# Editing a nanobody against MIX23

The target was the protein MIX23 from Strongyloidea, a group of nematodes, and the sequence used may be just one domain of it. The site was a largely helical surface near its C-terminal end.

Target sequence: MSSSAQVDCKDLAAFMTRLGALRKADDSVIIELNDALPTQSFHPKNSRATCEHVGKRLAELQLERIALIERCLSENQQQENSVPQGTMEARLLRNTIRQIRAEFEVEEIIGARTRKAVDERCGKIF

Starting nanobody: QVQLQESGGGLVMTGGSLRLSCAVSGRSVRFMDKAWFRQAPGKEREFVSGMGAMGGSTYSADSVKDRFTISRDKTKNTVYLQMNSLKPEDTAVYYCAAGPPSYGGGVVRPESYDYWGQGTQVTVSS

The two are predicted to dock like this:
């Protein structure tokens, strides 16, 4: 499932497509959690194991997204350092860098939603 | 590669306050869960308060949740523990810890943290 190392970081559309796919993968894991552990009553058998499995999967997916964002930010910053200031190329790279960097803020929003969803199902079990 | 350094410990009277600081340095530390644990003589290390990497959610042990507050300075990668209304039973070595993001209650578990500081002594006297 990890193909973040294969994305061409110079292609912003390819980066956003891959990041979006990784973000969508979270949805499947949350659906699994919601199906297994509704927010109402306790579910005595395997609830702890389910919560640990879901938590690990979500953490792995998020770490993969962070690694992708960090790699593409670094590669574009290195390229920006190698082009003359004041050129169209430098301006385009600066805009790309700004857009990639903003994805960390989106990850914070996603993380807050994810943690809330897991805490609603799993916090009562721990 | 990731290093944590606690400071701010010391001797304080019952009812007093202390603010512990944990300077966190290294690669990708802004995306790590951070927590404070403590260990009194003859006791196991116990969770005090923690902060999830993404989304800024905070968690505190029931015994301290009305008296201790965890916070952070994102620009300095520093985590704080404000300890108010201190009691003799708060006497312990306080440790700062950092690790990859975790869900499903991982913030409270010591095994979720790969990196630990050396500890700072807090002594609350009558």
């Amino acid at each position: 499932m990890s193909s973040s190392a294969q994305v061409d970081c110079k292609d912003l559309a390819a980066f956003m497509t891959r990041l979006g796919a990784l973000r969508k993968a979270d949805d499947s894991v949350i659906i699994e959690l919601n199906d297994a552990l509704p927010t109402q009553s306790f579910h005595p058998k395997n609830s702890r194991a389910t919560c640990e499995h879901v938590g690990k999967r979500l953490a792995e997916l998020q770490l993969e997204r962070i690694a992708l964002i960090e790699r593409c930010l670094s590669e574009n910053q290195q390229q920006e350092n190698s082009v003359p200031q004041g050129t169209m190329e430098a301006r385009l790279l600066r805009n790309t860098i700004r857009q990639i960097r903003a994805e960390f803020e989106v990850e914070e929003i996603i993380g807050a939603r994810t943690r809330k969803a897991v805490d609603e199902r799993c916090g009562k079990i721990f | 590669q990731v290093q944590l350094q606690e400071s701010g410990g010391g001797l304080v009277m019952t009812g007093g306050s202390l603010r512990l600081s944990c300077a966190v340095s290294g690669r990708s530390v802004r995306f790590m869960d951070k927590a404070w644990f403590r260990q009194a003589p003859g006791k196991e290390r116990e969770f005090v308060s923690g902060m999830g990497a993404m989304g800024g959610s905070t968690y505190s042990a029931d015994s301290v949740k009305d008296r201790f507050t965890i916070s952070r300075d994102k620009t300095k990668n520093t985590v704080y523990l404000q300890m108010n209304s201190l009691k003799p039973e708060d006497t312990a070595v306080y440790y700062c810890a950092a690790g990859p993001p975790s869900y499903g209650g991982g913030v409270v578990r010591p095994e979720s943290y790969d990196y630990w500081g050396q500890g700072t002594q807090v002594t609350v006297s009558s």

Every structure and binding change described here was computed, and none was measured. Residues are numbered sequentially along each chain, without an antibody numbering scheme. All edits were to the nanobody.

At the start, the nanobody's Phe31 in CDR1 rested on target Ile66 and Phe104. Met54 in CDR2 and Tyr103 in CDR3 each lay across residues from two helical stretches of the target. This design was the first running best.

1. Met54Ile + Tyr103Asn was predicted to impair binding severely. Met54 had packed against target Gln62, Ile66, Glu107, Glu108 and Gly111. Tyr103 had covered target Gly55, Leu58, Ala59, Thr114, Arg115 and Val118 and hydrogen-bonded to Gln62. The variant could not be placed reliably on the target. Losing the broad ring is a plausible cause, but the branched isoleucine may have contributed.

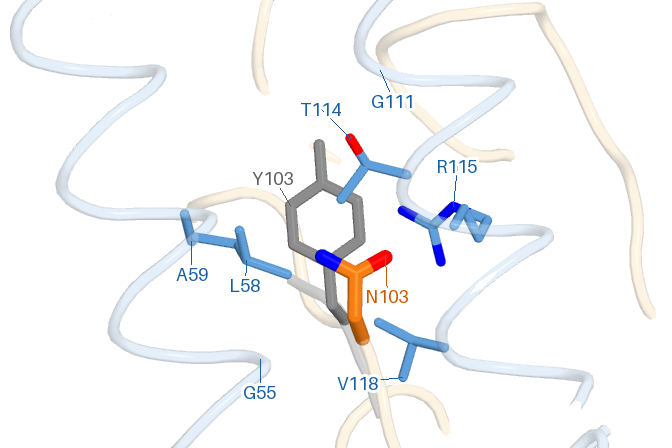
Tyr103Asn beside target Leu58, Thr114, Arg115 and Val118, with the old side chain gray, the new one orange and target residues blue. Each close-up shows one of several predicted models, with close polar atoms joined by dashes; only those that persist from model to model count as bonds in the text.

2. Met54Asn + Pro100Arg was predicted to improve binding and became the running best. Asn54 exchanged methionine's wide contact for a hydrogen bond to target Gln62, while staying against Gly111. In CDR3, Arg100 packed on target Leu63, which proline had only grazed. An amide partner for Gln62 and a longer reach to Leu63 could each have helped.

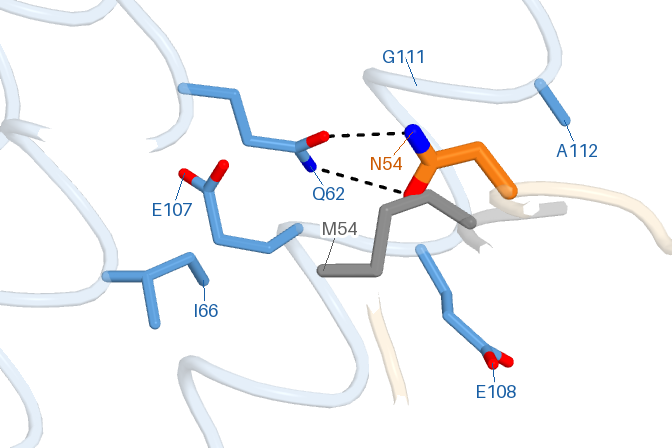
Met54Asn with target Gln62, Ile66, Glu107, Glu108 and Gly111.

3. The CDR3 pair Pro101Phe + Arg109Ile was predicted to be damaging and was dropped. Ile109 removed a positive charge near target Arg48 but found no lasting contact, and Phe101 merely brushed target Lys56. The nanobody shifted, and its Ser28 lost a hydrogen bond to target Glu70. Proline's rigidity may have helped hold the loop in place.

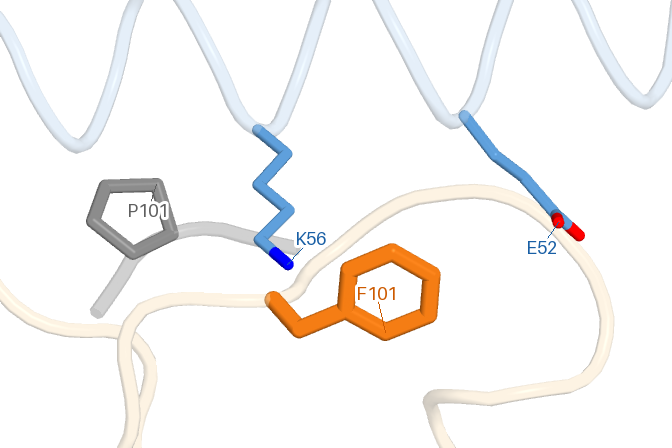
Pro101Phe near target Glu52 and Lys56, with the old binder laid onto the new pose.

4. Gly104Tyr, also in CDR3, was predicted to be advantageous, making it the new running best. Glycine had hardly reached target Val118 and Phe126, whereas tyrosine packed against target Cys51, Glu52, Cys122 and Ile125. The ring probably filled unused space on a largely nonpolar patch. As the only edit, it could be credited with the gain.

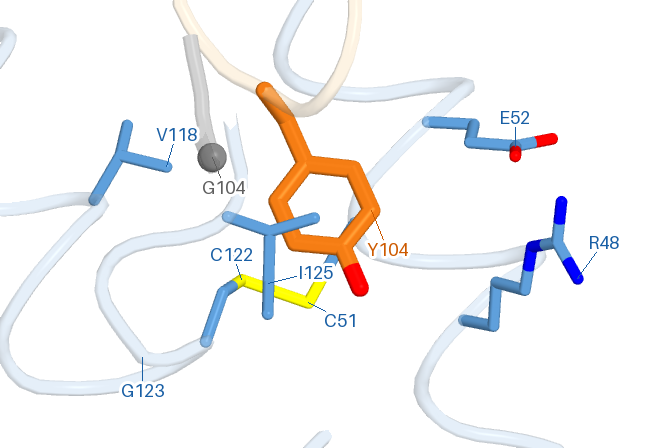
Gly104Tyr among target Cys51, Glu52, Cys122 and Ile125.

5. With Arg30Gly + Ser102Phe, binding was predicted to be badly impaired. Arg30 in CDR1 had formed salt bridges with target Glu105 and Glu108 and leaned on target Phe104, and glycine kept none of this. In CDR3, Phe102 retained serine's backbone hydrogen bond to target Arg115 but added nothing. The lost charge pairing was the more visible cost, though the ring may also have hurt.

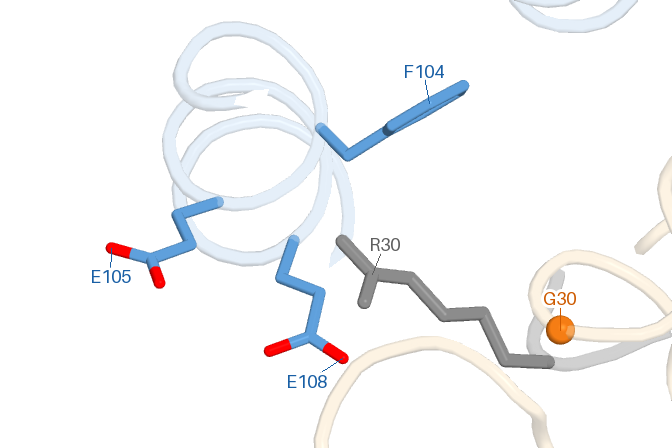
Arg30Gly beside target Phe104, Glu105 and Glu108.

6. Asn54Met + Tyr104Ser was predicted to be highly damaging. Methionine packed on target Gln62, Glu108 and Gly111 without asparagine's hydrogen bond. Ser104 reached only target Cys51, giving up Glu52, Cys122 and Ile125. The variant thus lost both a polar contact and most of the ring's coverage, and their costs could not be separated.

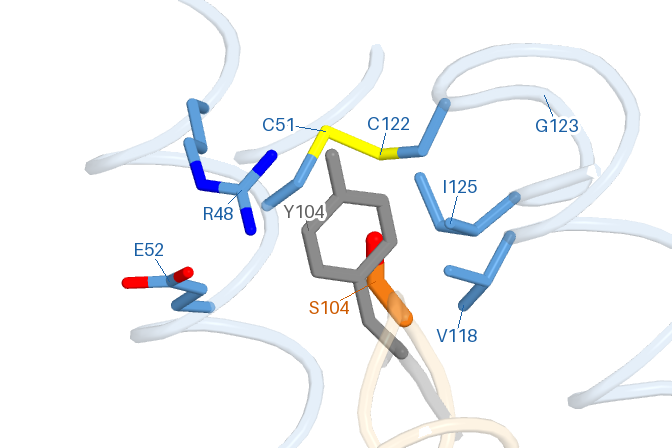
Tyr104Ser with target Cys51, Glu52, Cys122 and Ile125.

7. Two CDR2 edits, Gly52Val + Ser57Glu, were predicted to improve binding and were carried into the running best. Val52 packed on target Arg115 and Phe126, where glycine had scarcely met Arg115. Glu57 kept serine's contact with Phe126 and added packing and a salt bridge with target Lys124. Together these gains apparently outweighed placing Glu57 near the like-charged target Asp119.

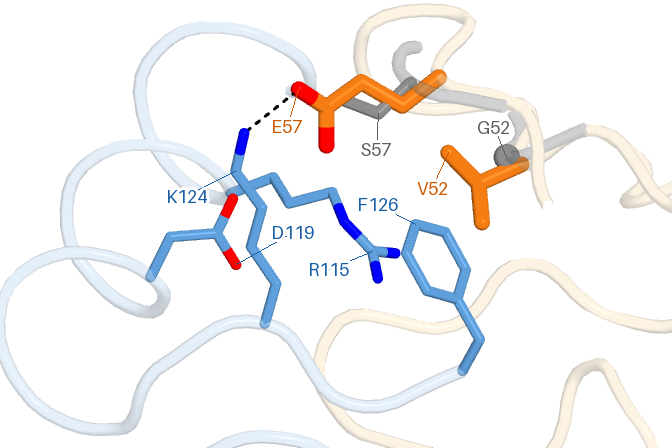
Ser57Glu and Gly52Val with target Arg115, Asp119, Lys124 and Phe126.

8. Val52Gln + Ser102Tyr was predicted to impair binding sharply. Gln52 still touched target Arg115 and Phe126, and Tyr102 kept the backbone hydrogen bond to Arg115, so their own contacts did not explain the result. Elsewhere, the nanobody's Asn54 came off Arg115 and its Pro101 left target Gln62 and Leu63. The larger side chains may have displaced their neighbors.

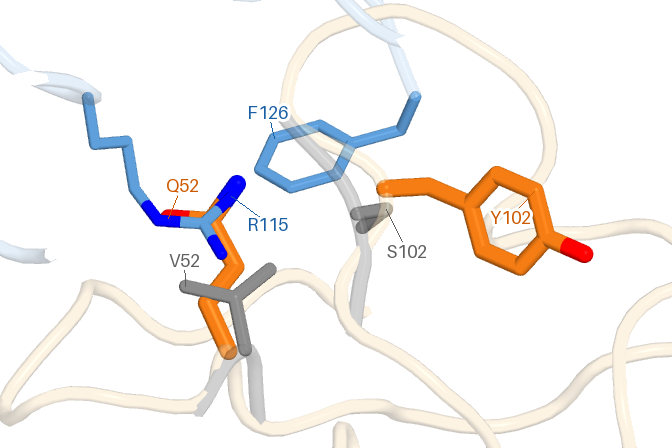
Val52Gln and Ser102Tyr beside target Arg115 and Phe126.

9. For Asn54Phe + Val108Ser, the predicted effect was damaging. Phe54 packed on target Gln62, Glu108 and Gly111 and made a backbone hydrogen bond to Arg115, but lost the hydrogen bond to Gln62. In CDR3, Ser108 kept valine's contact with target Phe126 and added a hydrogen bond to its backbone. Meanwhile, the nanobody's Val52 and Glu57 slipped off Phe126, suggesting that CDR2 had been unsettled.

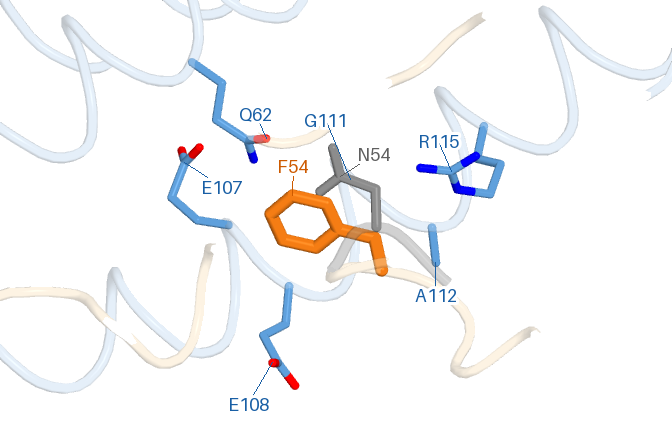
Asn54Phe with target Gln62, Glu108, Gly111 and Arg115.

10. Asn54Phe alone was predicted to be severely damaging. Again the hydrogen bond to target Gln62 disappeared, and the nanobody's Val52 and Glu57 left target Phe126. The ring was therefore harmful by itself, perhaps because it was too bulky and could not pair with the glutamine. The milder loss in variant 9 suggested that Val108Ser had partly compensated.

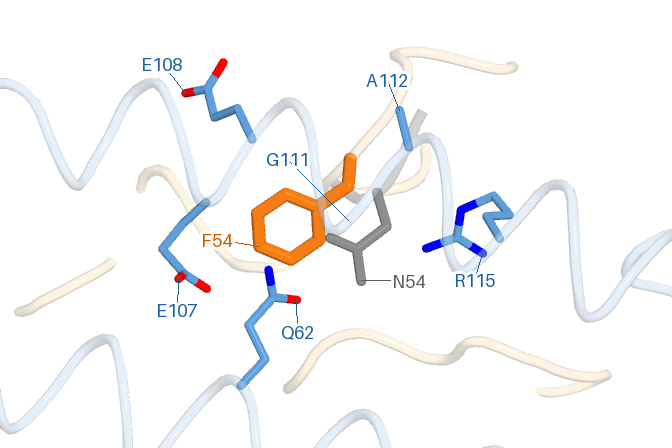
Asn54Phe as a single edit, near target Gln62, Gly111, Ala112 and Arg115.

11. Arg30Trp was predicted to impair binding. Tryptophan still packed on target Glu108, but the salt bridges to Glu105 and Glu108 were gone. Taken with the glycine in variant 5, this suggested that the acidic patch favored a positive charge, for which bulk was no substitute.

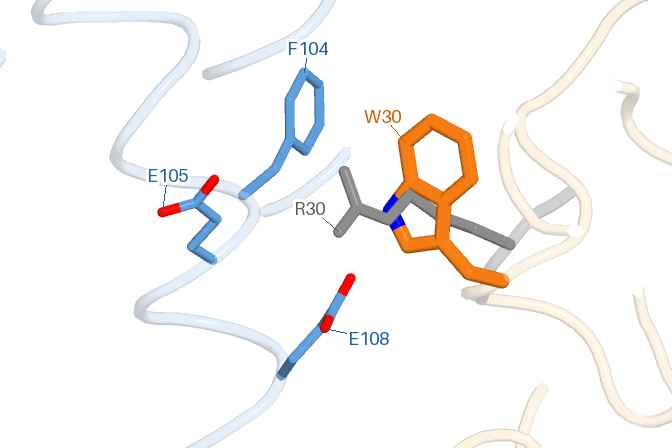
Arg30Trp beside target Phe104, Glu105 and Glu108.

12. Glu57Ser + Val107Phe was predicted to impair binding greatly. Ser57 had no stable hold on the target, giving up both the Lys124 salt bridge and the contact with Phe126. In CDR3, Phe107 sat on target Ile125, whereas valine had sat on Phe126. The nanobody's Val52 also left Phe126, so the grip on the target's tail probably loosened from several sides.

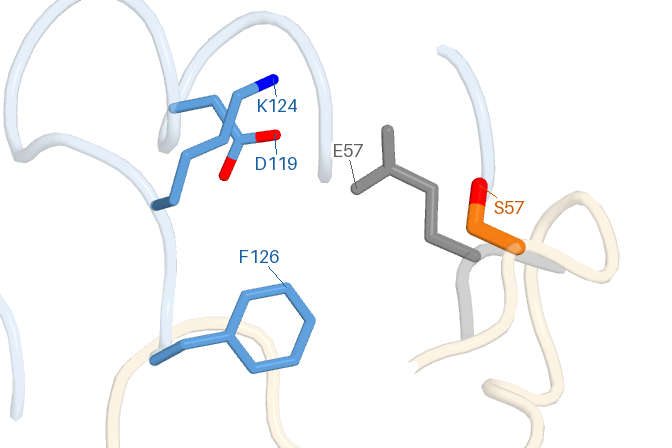
Glu57Ser with target Asp119, Lys124 and Phe126.

13. Arg27Asn + Asn54Asp was predicted to be strongly damaging. In CDR1, the shorter Asn27 only grazed target Glu70, on which arginine had packed. Asp54 gained a salt bridge to target Arg115 but lost the hydrogen bond to Gln62, and the nanobody's Pro101 came away from target Gln62 and Leu63. Whichever edit cost more, the new charge pair did not make up for it.

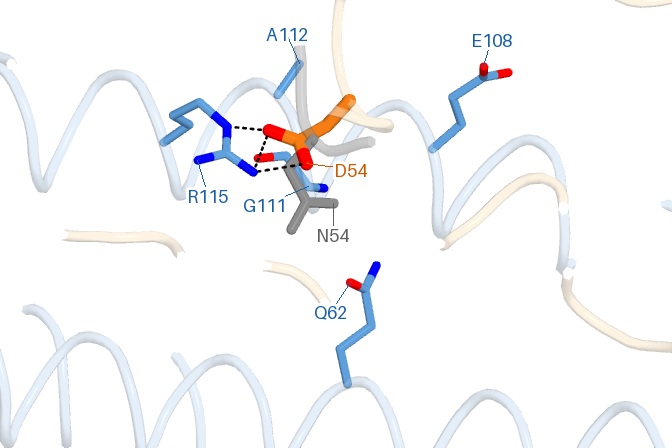
Asn54Asp among target Gln62, Gly111, Ala112 and Arg115.

14. The single edit Ser102Asp was predicted to impair binding. An acid near target Arg115 might seem a natural match, but no salt bridge formed and serine's backbone hydrogen bond to Arg115 was lost. Since phenylalanine and tyrosine had kept that bond in variants that also fared poorly, this position may favor a small, neutral side chain.

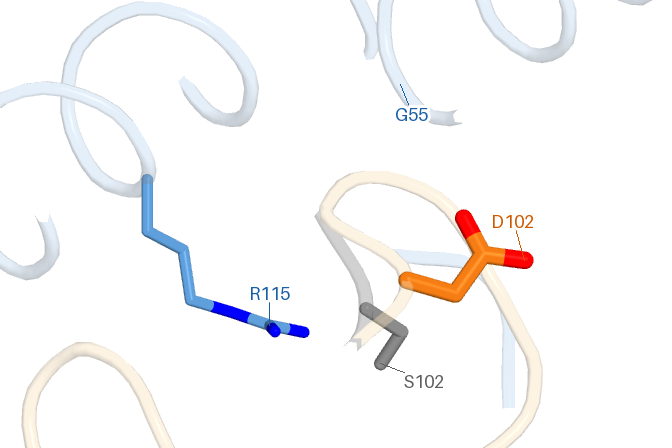
Ser102Asp with target Gly55 and Arg115.

15. Under Glu57Ser + Tyr104Val, binding was predicted to be heavily impaired. Ser57 again let go of target Lys124 and Phe126. Val104 kept target Cys51 and Cys122 and picked up Arg48, but no longer reached Glu52 or Ile125. Valine, though nonpolar, seemed too short to span the patch, but the loss could not be assigned to either edit alone.

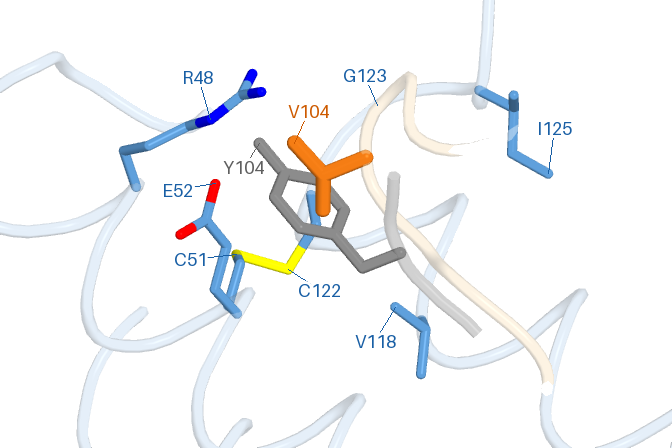
Tyr104Val with target Arg48, Cys51, Glu52, Cys122 and Ile125.

The best design overall was variant 7, which carried Gly52Val + Met54Asn + Ser57Glu + Pro100Arg + Gly104Tyr. It had a confidently modelled interface and was predicted to bind far better than the starting nanobody.

Final nanobody: QVQLQESGGGLVMTGGSLRLSCAVSGRSVRFMDKAWFRQAPGKEREFVSGMVANGGETYSADSVKDRFTISRDKTKNTVYLQMNSLKPEDTAVYYCAAGRPSYYGGVVRPESYDYWGQGTQVTVSS

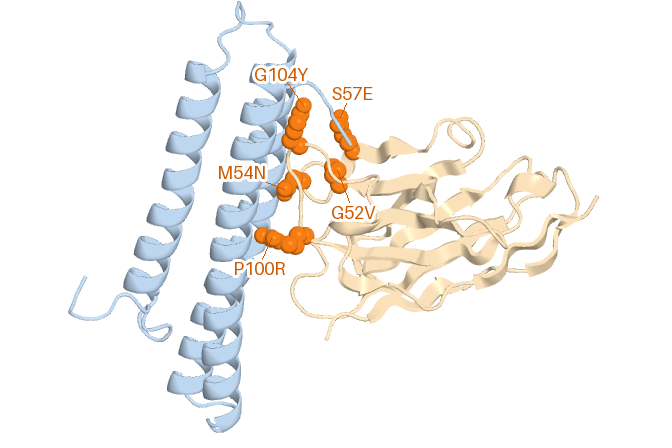
The whole final complex, with the target pale blue, the nanobody pale orange and side chains that differ from the start as orange spheres.

Against this target, the predictions favored tyrosines at nanobody positions 103 and 104. The first lay across the helices and hydrogen-bonded to target Gln62, while the second covered the patch around target Cys51, Cys122 and Ile125. They also favored a positive side chain at position 30, facing target Glu105 and Glu108, and a compact, neutral amide at 54, paired with target Gln62. Those four positions formed much of the interface, supported by the nanobody's Phe31 on target Ile66 and Phe104.

Other preferences rested on paired edits and were less certain: an acid at 57 for target Lys124, arginine at 100 for target Leu63, proline at 101, and valines at 52 and 107 around target Phe126.

The predictions argued against shrinking either tyrosine, removing the charge at 30 or 57, or putting a ring or an acid at 54 or 102. Added bulk paid off where a glycine had left room, while variants that replaced an established salt bridge or hydrogen bond with packing were predicted to bind less well.